Interviewer: How does a nanobody grip a site where valines and a tyrosine lie among charged side chains and exposed backbone? The target is a bacterial TonB-dependent receptor plug domain-containing protein.

Target sequence: MITAEEIQSIQAATAFDAVQRLRPEFLRRGRVNVRDDTQALPVVYVDDVRYGGVDELKGIRASQVISIRYLNGADATTRYGTGHTGGALLVTTSASSTQGVESGPIRD

Starting nanobody: EVQLVESGGGLVQAGGSLRLSCVASGIILGNSGTAWYRQPPGNERDWVATIYGGLIGYADSVKGRFTVSRDNAKNTLYLQMNSLEPEDTATYYCWDASRKIWGQGTLVTVSS

Folding the sequences together gives this model.
Amino acid sequence: MITAEEIQSIQAATAFDAVQRLRPEFLRRGRVNVRDDTQALPVVYVDDVRYGGVDELKGIRASQVISIRYLNGADATTRYGTGHTGGALLVTTSASSTQGVESGPIRD
Amino acid sequence: EVQLVESGGGLVQAGGSLRLSCVASGIILGNSGTAWYRQPPGNERDWVATIYGGLIGYADSVKGRFTVSRDNAKNTLYLQMNSLEPEDTATYYCWDASRKIWGQGTLVTVSS
Repeated sequence: MITAEEIQSIQAATAFDAVQRLRPEFLRRGRVNVRDDTQALPVVYVDDVRYGGVDELKGIRASQVISIRYLNGADATTRYGTGHTGGALLVTTSASSTQGVESGPIRD
Repeated sequence: EVQLVESGGGLVQAGGSLRLSCVASGIILGNSGTAWYRQPPGNERDWVATIYGGLIGYADSVKGRFTVSRDNAKNTLYLQMNSLEPEDTATYYCWDASRKIWGQGTLVTVSS
């Protein structure tokens, strides 16, 4: 887990910069995929809302980030369903942490 | 009572365009992450697009063709769909993260 304290200590500009500098292994995780290497990358969730792939982390200002947590492919698949073999990155922000939304809608 | 009501679905030829609307009541959409999902016939519900404050995201299959937006004064979420393809055929649902609720869905059929 990446904390706001760690992010601040390196003066990261974006969530992507923070992950790349603190936990670069999160950007290249996943199992062998049959057709598409990009499906081996984590899916990004922001305050429990699906947001996109790892490149979308560049749109999240580091100053808004409380934490970034990684789920491996098995745990992400259990929580969110198919299409998560590369795992998930769970970004918690200061904007909406009190709303407490659990998982994405695919668990319905 | 909290409700999400989708509209704007229909039959369109490949290459065509549609705009979907999702009107919310009982909640304020601007305070939460909101998203569009779609369920193709006989398949699982797939993520399409998200708007959450200034953050906007799209599934790879729709990037460049679909645009999500929100009108806070009308408490309405929109999905502009351009360059539609037969594989876009699905029931489209809006979803609100704060209340974990779905709309009833609106059917989009894209013919070749």

Designer: It has to cover greasy groups while giving polar ones partners. Every structure and outcome here is a computer prediction, with no laboratory measurement behind it. Numbering is sequential along each chain, rather than by antibody convention.

Initially, the binder's CDR2 residues Thr50, Tyr52 and Leu55 cover the target around Val46, Val49 and Tyr51. Its framework Trp47 lies against target Arg50 through Gly52.

Interviewer: What does Y52N do in CDR2?

Designer: It is predicted to be very harmful. Binder Tyr52 rests on target Val46 and Asp47 and hydrogen-bonds to the latter. Asparagine probably lacks the reach and surface to do both, and no reliable pose emerges.

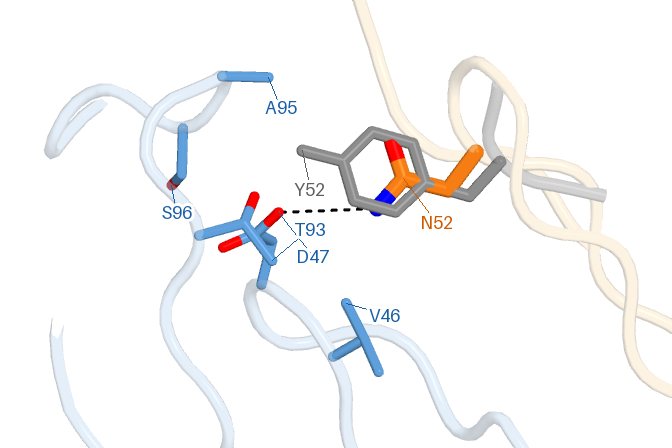
Y52N near target Val46 and Asp47, with the old side chain gray, the new one orange and target residues blue. Here and below, any dashes link polar atoms that lie close in one sampled model; the discussion ignores those that don't recur across predictions.

Interviewer: And Y52E with G57S?

Designer: The pair scores far below the start, without a credible pose. Glutamate may be repelled by target Asp47, though this trial cannot separate that from the serine's effect.

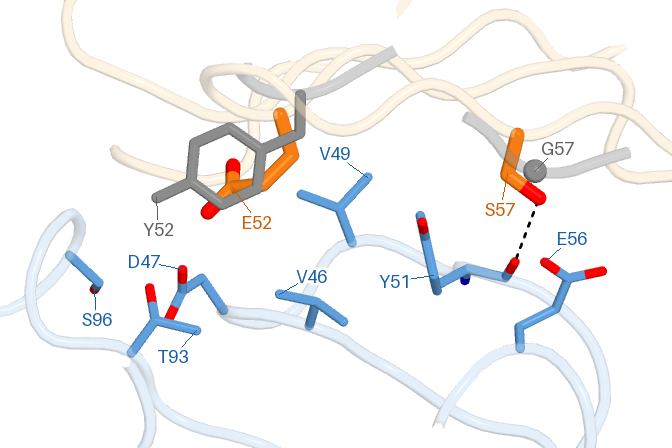
Y52E and G57S beside target Asp47 and Tyr51.

Interviewer: What about the opposite charge, Y52K?

Designer: That is expected to be a weaker binder than the start. Lysine touches target Val46 and forms a salt bridge with Asp47, but binder Leu55 loses its Val46 contact. Charge pairing apparently cannot replace the ring.

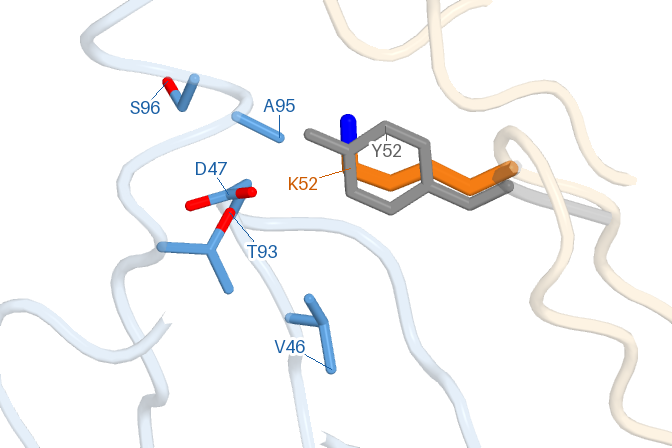
Y52K beside target Val46 and Asp47.

Interviewer: How do N31G and T50N fare?

Designer: They score far below the start. Binder Asn31, in CDR1, has no lasting contact, whereas Thr50 touches target Val49 and hydrogen-bonds to the Arg50 backbone. Losing threonine's methyl and hydroxyl may matter, but the variant's placement is uncertain.

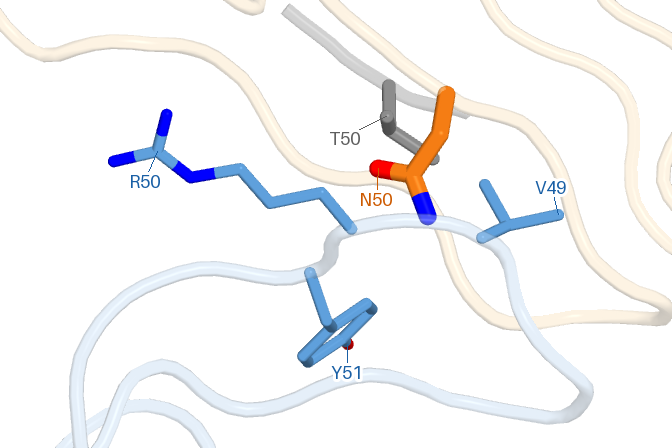
T50N with target Val49, Arg50 and Tyr51.

Interviewer: And Y52Q, L55M and S98E?

Designer: Together they are predicted to be very harmful, leaving no dependable pose. Both CDR2 side chains covering target Val46 change while CDR3 gains a charge, so the cause is unresolved.

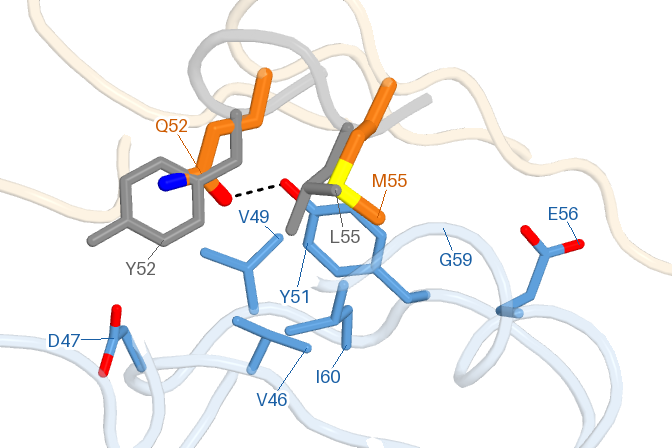
Y52Q and L55M near target Val46, Tyr51 and Ile60.

Interviewer: What does G57S do alone?

Designer: It scores above the start and becomes the best design so far. Glycine only grazes target Tyr51, while serine sits against it and hydrogen-bonds to its backbone. The binder shifts, bringing its Tyr52 onto target Val49 and its Ala97 onto target Asp48, although its Lys63 loses a salt bridge with target Glu56. This suggests glutamate drives the loss in the earlier pair.

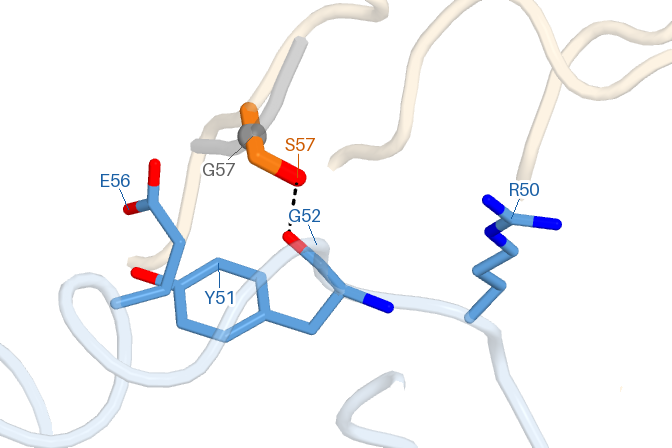
G57S beside target Tyr51 and Glu56.

Interviewer: From there, S57W?

Designer: A much weaker binder is expected. The hydroxyl that bonds to target Tyr51 disappears, and tryptophan is probably too bulky this near the strand. No trustworthy pose results.

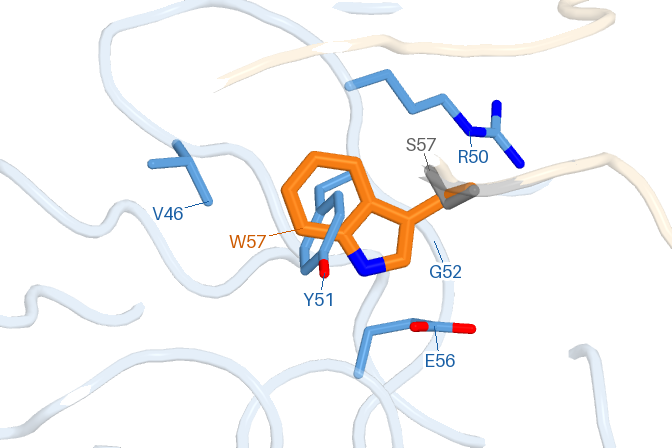
S57W laid onto the earlier design's pose, near target Tyr51 and Gly52.

Interviewer: And Y52I?

Designer: It scores below the best design so far. In a shifted pose, isoleucine keeps target Val46 but loses Asp47 and Val49. A purely greasy side chain seems to do only part of tyrosine's job.

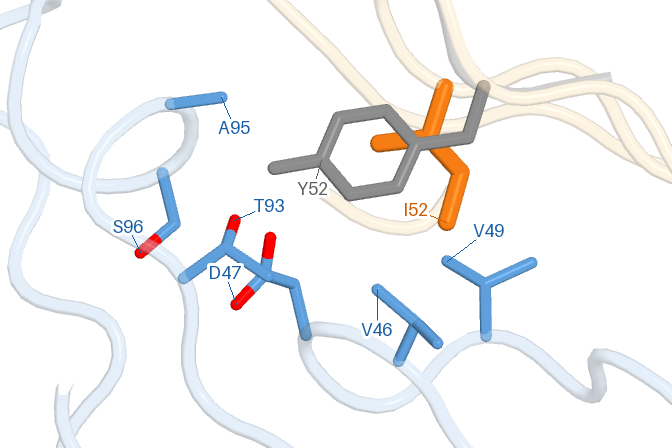
Y52I with target Val46, Asp47 and Val49.

Interviewer: What about I28V, G33R and I56L?

Designer: The set is predicted to be very harmful. In CDR1, Arg33 touches target Val49 and bonds to the Asp47 backbone, where glycine offers little, and the pose moves. Binder positions 28 and 56 remain largely unengaged. These contacts don't explain the drop.

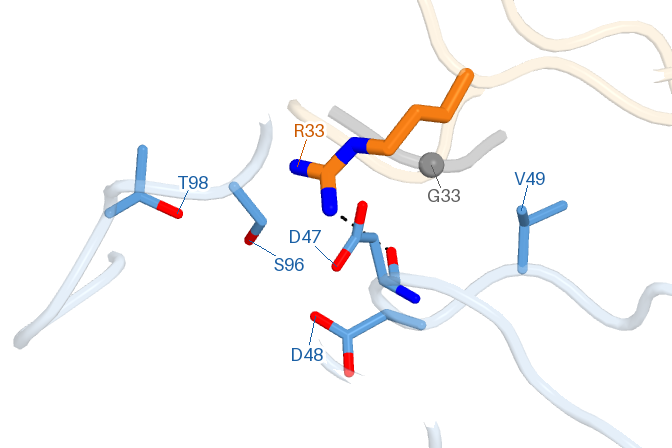
G33R near target Asp47 and Val49.

Interviewer: And N31L, Y52L and L55Y?

Designer: They score far below the best design so far. The binder repositions, and its Tyr55 bonds to target Glu56 but gives up Ile60. Its Leu52 touches target Val46 and Tyr51 but cannot hydrogen-bond to Asp47, plausibly part of the cost.

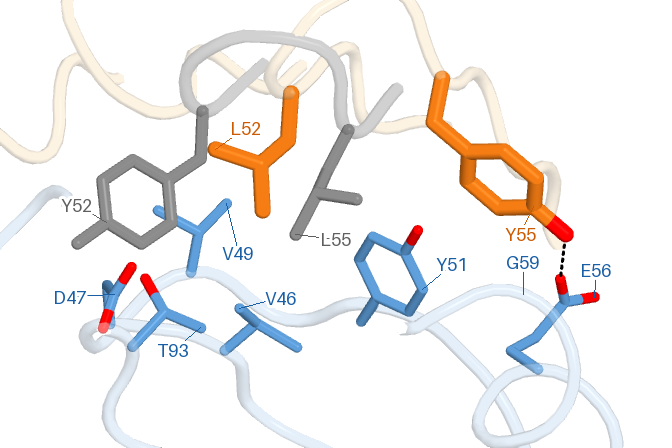
Y52L and L55Y among target Asp47, Tyr51 and Glu56.

Interviewer: How about Y52E, A97P and K100T?

Designer: This is expected to be a far weaker binder, with no settled pose. It adds an acid near target Asp47 and removes binder Lys100's salt bridge with Asp48, both likely unfavorable at an acidic loop. Proline may also distort CDR3.

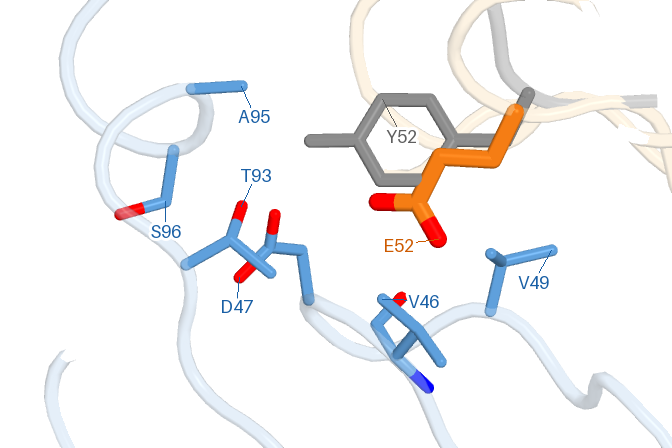
Y52E laid onto the earlier design's pose, near target Asp47 and Val49.

Interviewer: And G26R, S98H and R99K?

Designer: They are predicted to be harmful. None of the new residues holds the target steadily, and binder position 98 loses a backbone hydrogen bond to target Gln99, which may loosen CDR3.

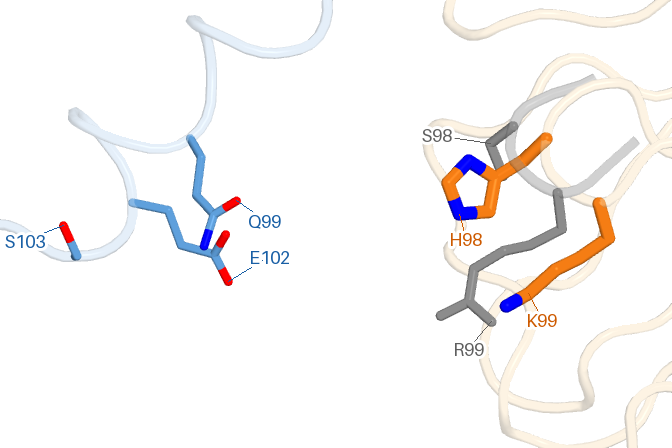
S98H and R99K near target Gln99 and Glu102.

Interviewer: What happens with T34L, G54D and S98A?

Designer: They are predicted to be helpful, and all three carry forward. In CDR2, Asp54 makes a new salt bridge with target Arg61. Binder Ala98 trades its position's hydrogen bond for packing against target Gln99, while Leu34, like threonine, just brushes target Val49. Binder Asn31 and Gly33 also gain hydrogen bonds to target Thr98 and Gln99. No single substitution can take the credit.

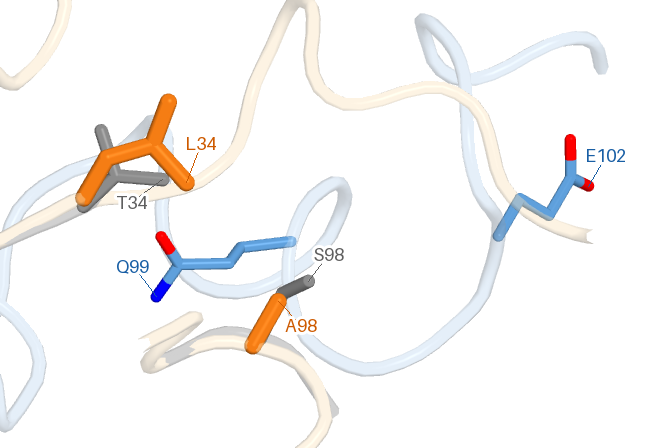
S98A and T34L with target Gln99 and Glu102.

Interviewer: And S32A with W95D?

Designer: That scores far below the new best design and cannot be placed reliably. Binder Ser32 hardly meets target Gln99, and binder Trp95 has no stable target contact. Perhaps the tryptophan supports the nanobody's own structure.

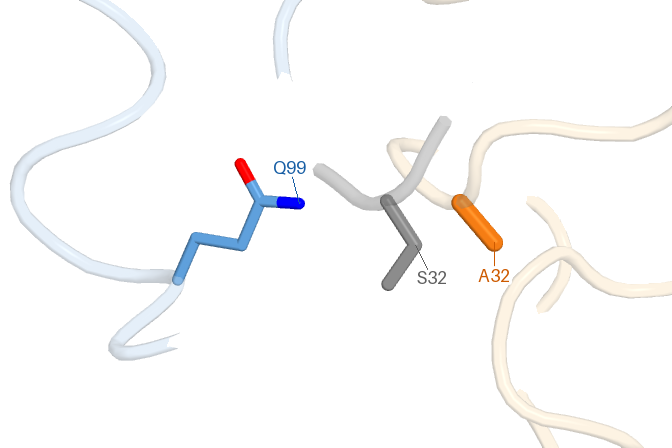
S32A beside target Gln99.

Interviewer: What of Y52I, L55M and R99K?

Designer: A much weaker binder is expected. Binder Met55 keeps leucine's contacts with target Tyr51 and Ile60, but Ile52 loses target Asp47 and Gln99. The pose changes, and CDR1's two new hydrogen bonds vanish.

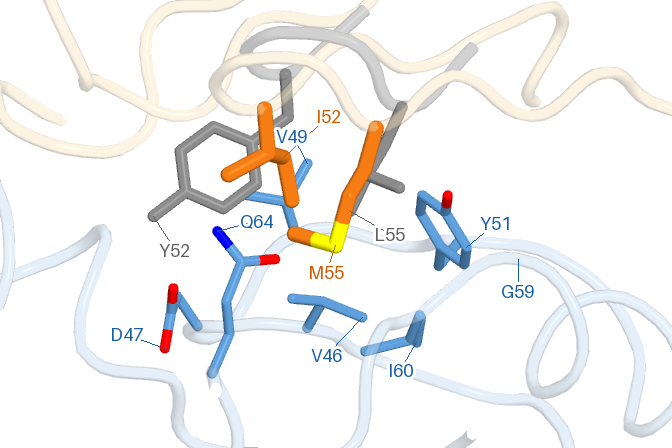
Y52I and L55M near target Val46, Asp47, Tyr51 and Ile60.

Interviewer: And Y52K, S57G and A98S?

Designer: They are predicted to be very harmful, with no convincing pose. The binder gives up its ring at target Asp47, its hydroxyl at target Tyr51 and its alanine at target Gln99. These losses may compound.

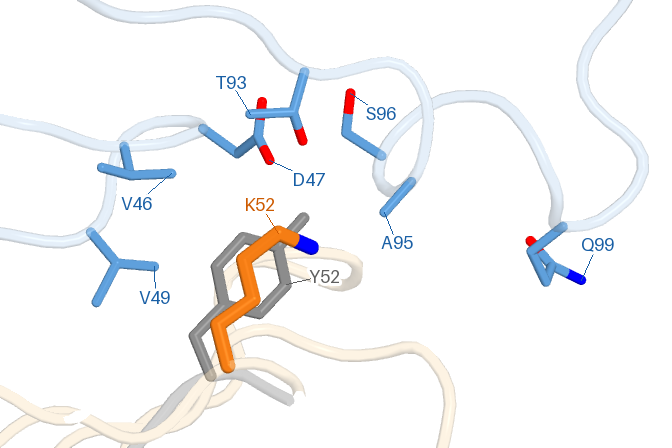
Y52K with target Asp47, Val49 and Gln99.

Interviewer: How do S32D and A98Y fare?

Designer: They score above the best design so far, and both are kept. In CDR1, Asp32 hydrogen-bonds to the backbone of target Gly100, while binder Tyr98 spans target Gln99 and Gly100. Binder Ile28 reaches target Ser103, and Asn31 swaps its bond to target Thr98 for packing. Broader coverage of this segment probably explains the gain.

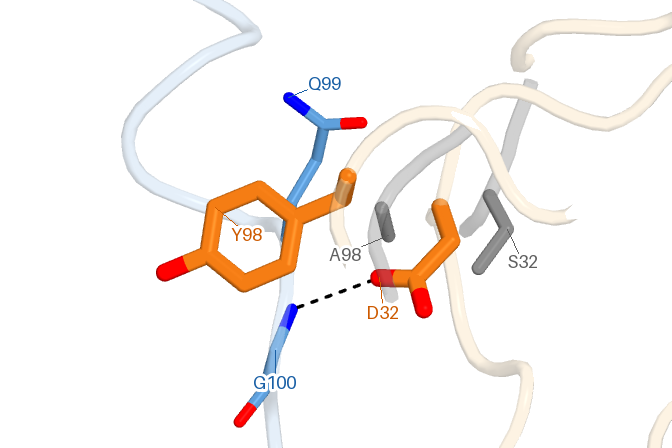
A98Y and S32D beside target Gln99 and Gly100.

Interviewer: What about D54E?

Designer: It is predicted to be harmless, scoring about the same, so aspartate stays. Glutamate loses the salt bridge with target Arg61, suggesting that this pairing contributes little here.

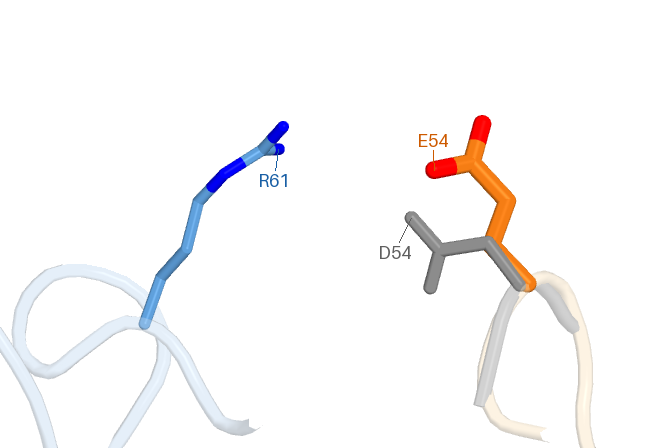
D54E near target Arg61.

Interviewer: And Y98N?

Designer: It scores below the best design so far. Asparagine loses the ring's contacts with target Gln99 and Gly100, and binder Ile28, Asn31 and Asp32 lose contacts too. The ring may hold this target segment against CDR1.

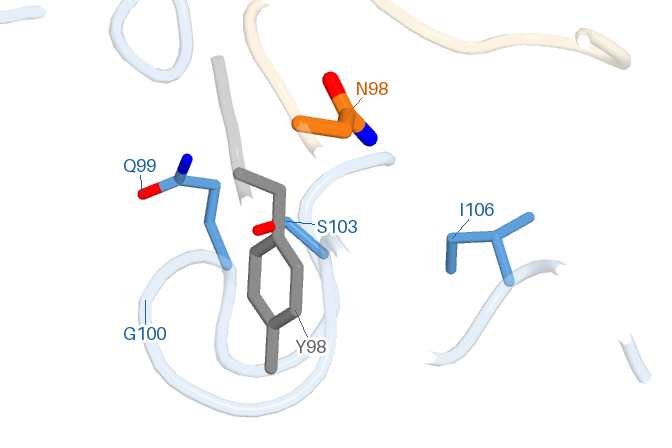
Y98N with target Gln99, Gly100 and Ser103.

Interviewer: Which design is best overall?

Designer: The one carrying S32D, T34L, G54D, G57S and S98Y. It scores far above the start, and its interface is predicted with confidence.

Final sequence: EVQLVESGGGLVQAGGSLRLSCVASGIILGNDGLAWYRQPPGNERDWVATIYGDLISYADSVKGRFTVSRDNAKNTLYLQMNSLEPEDTATYYCWDAYRKIWGQGTLVTVSS

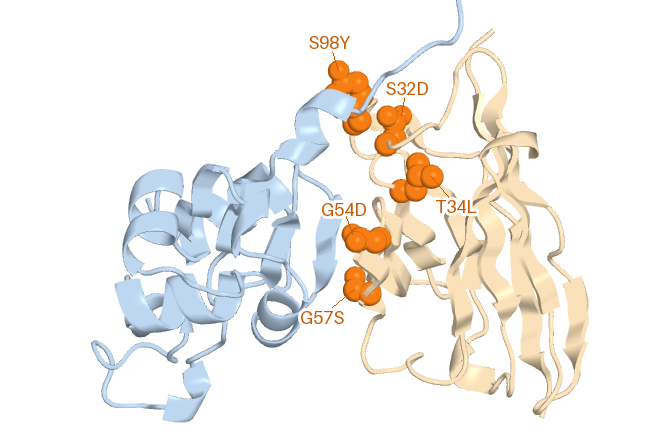
The final complex, with the target pale blue, the binder pale orange and side chains that differ from the start as orange spheres.

Interviewer: So what does this target want from a binder?

Designer: The predictions favor tyrosine at binder position 52, covering target Val46 and Val49 while bonding to Asp47. They favor small hydroxyl residues along the target's strand backbone: Ser57 and, less certainly, Thr50. Binder Trp47 and Leu55 supply surrounding packing, and its Lys100 pairs with target Asp48, though none is tested alone.

Against target Gln99 and Gly100, they favor a broad ring at binder position 98, accompanied by CDR1 hydrogen bonds. Position 54 accepts either acid. They disfavor replacing Tyr52, adding great bulk at 57 or shrinking Tyr98 to asparagine, and they hint that Trp95 is best left alone.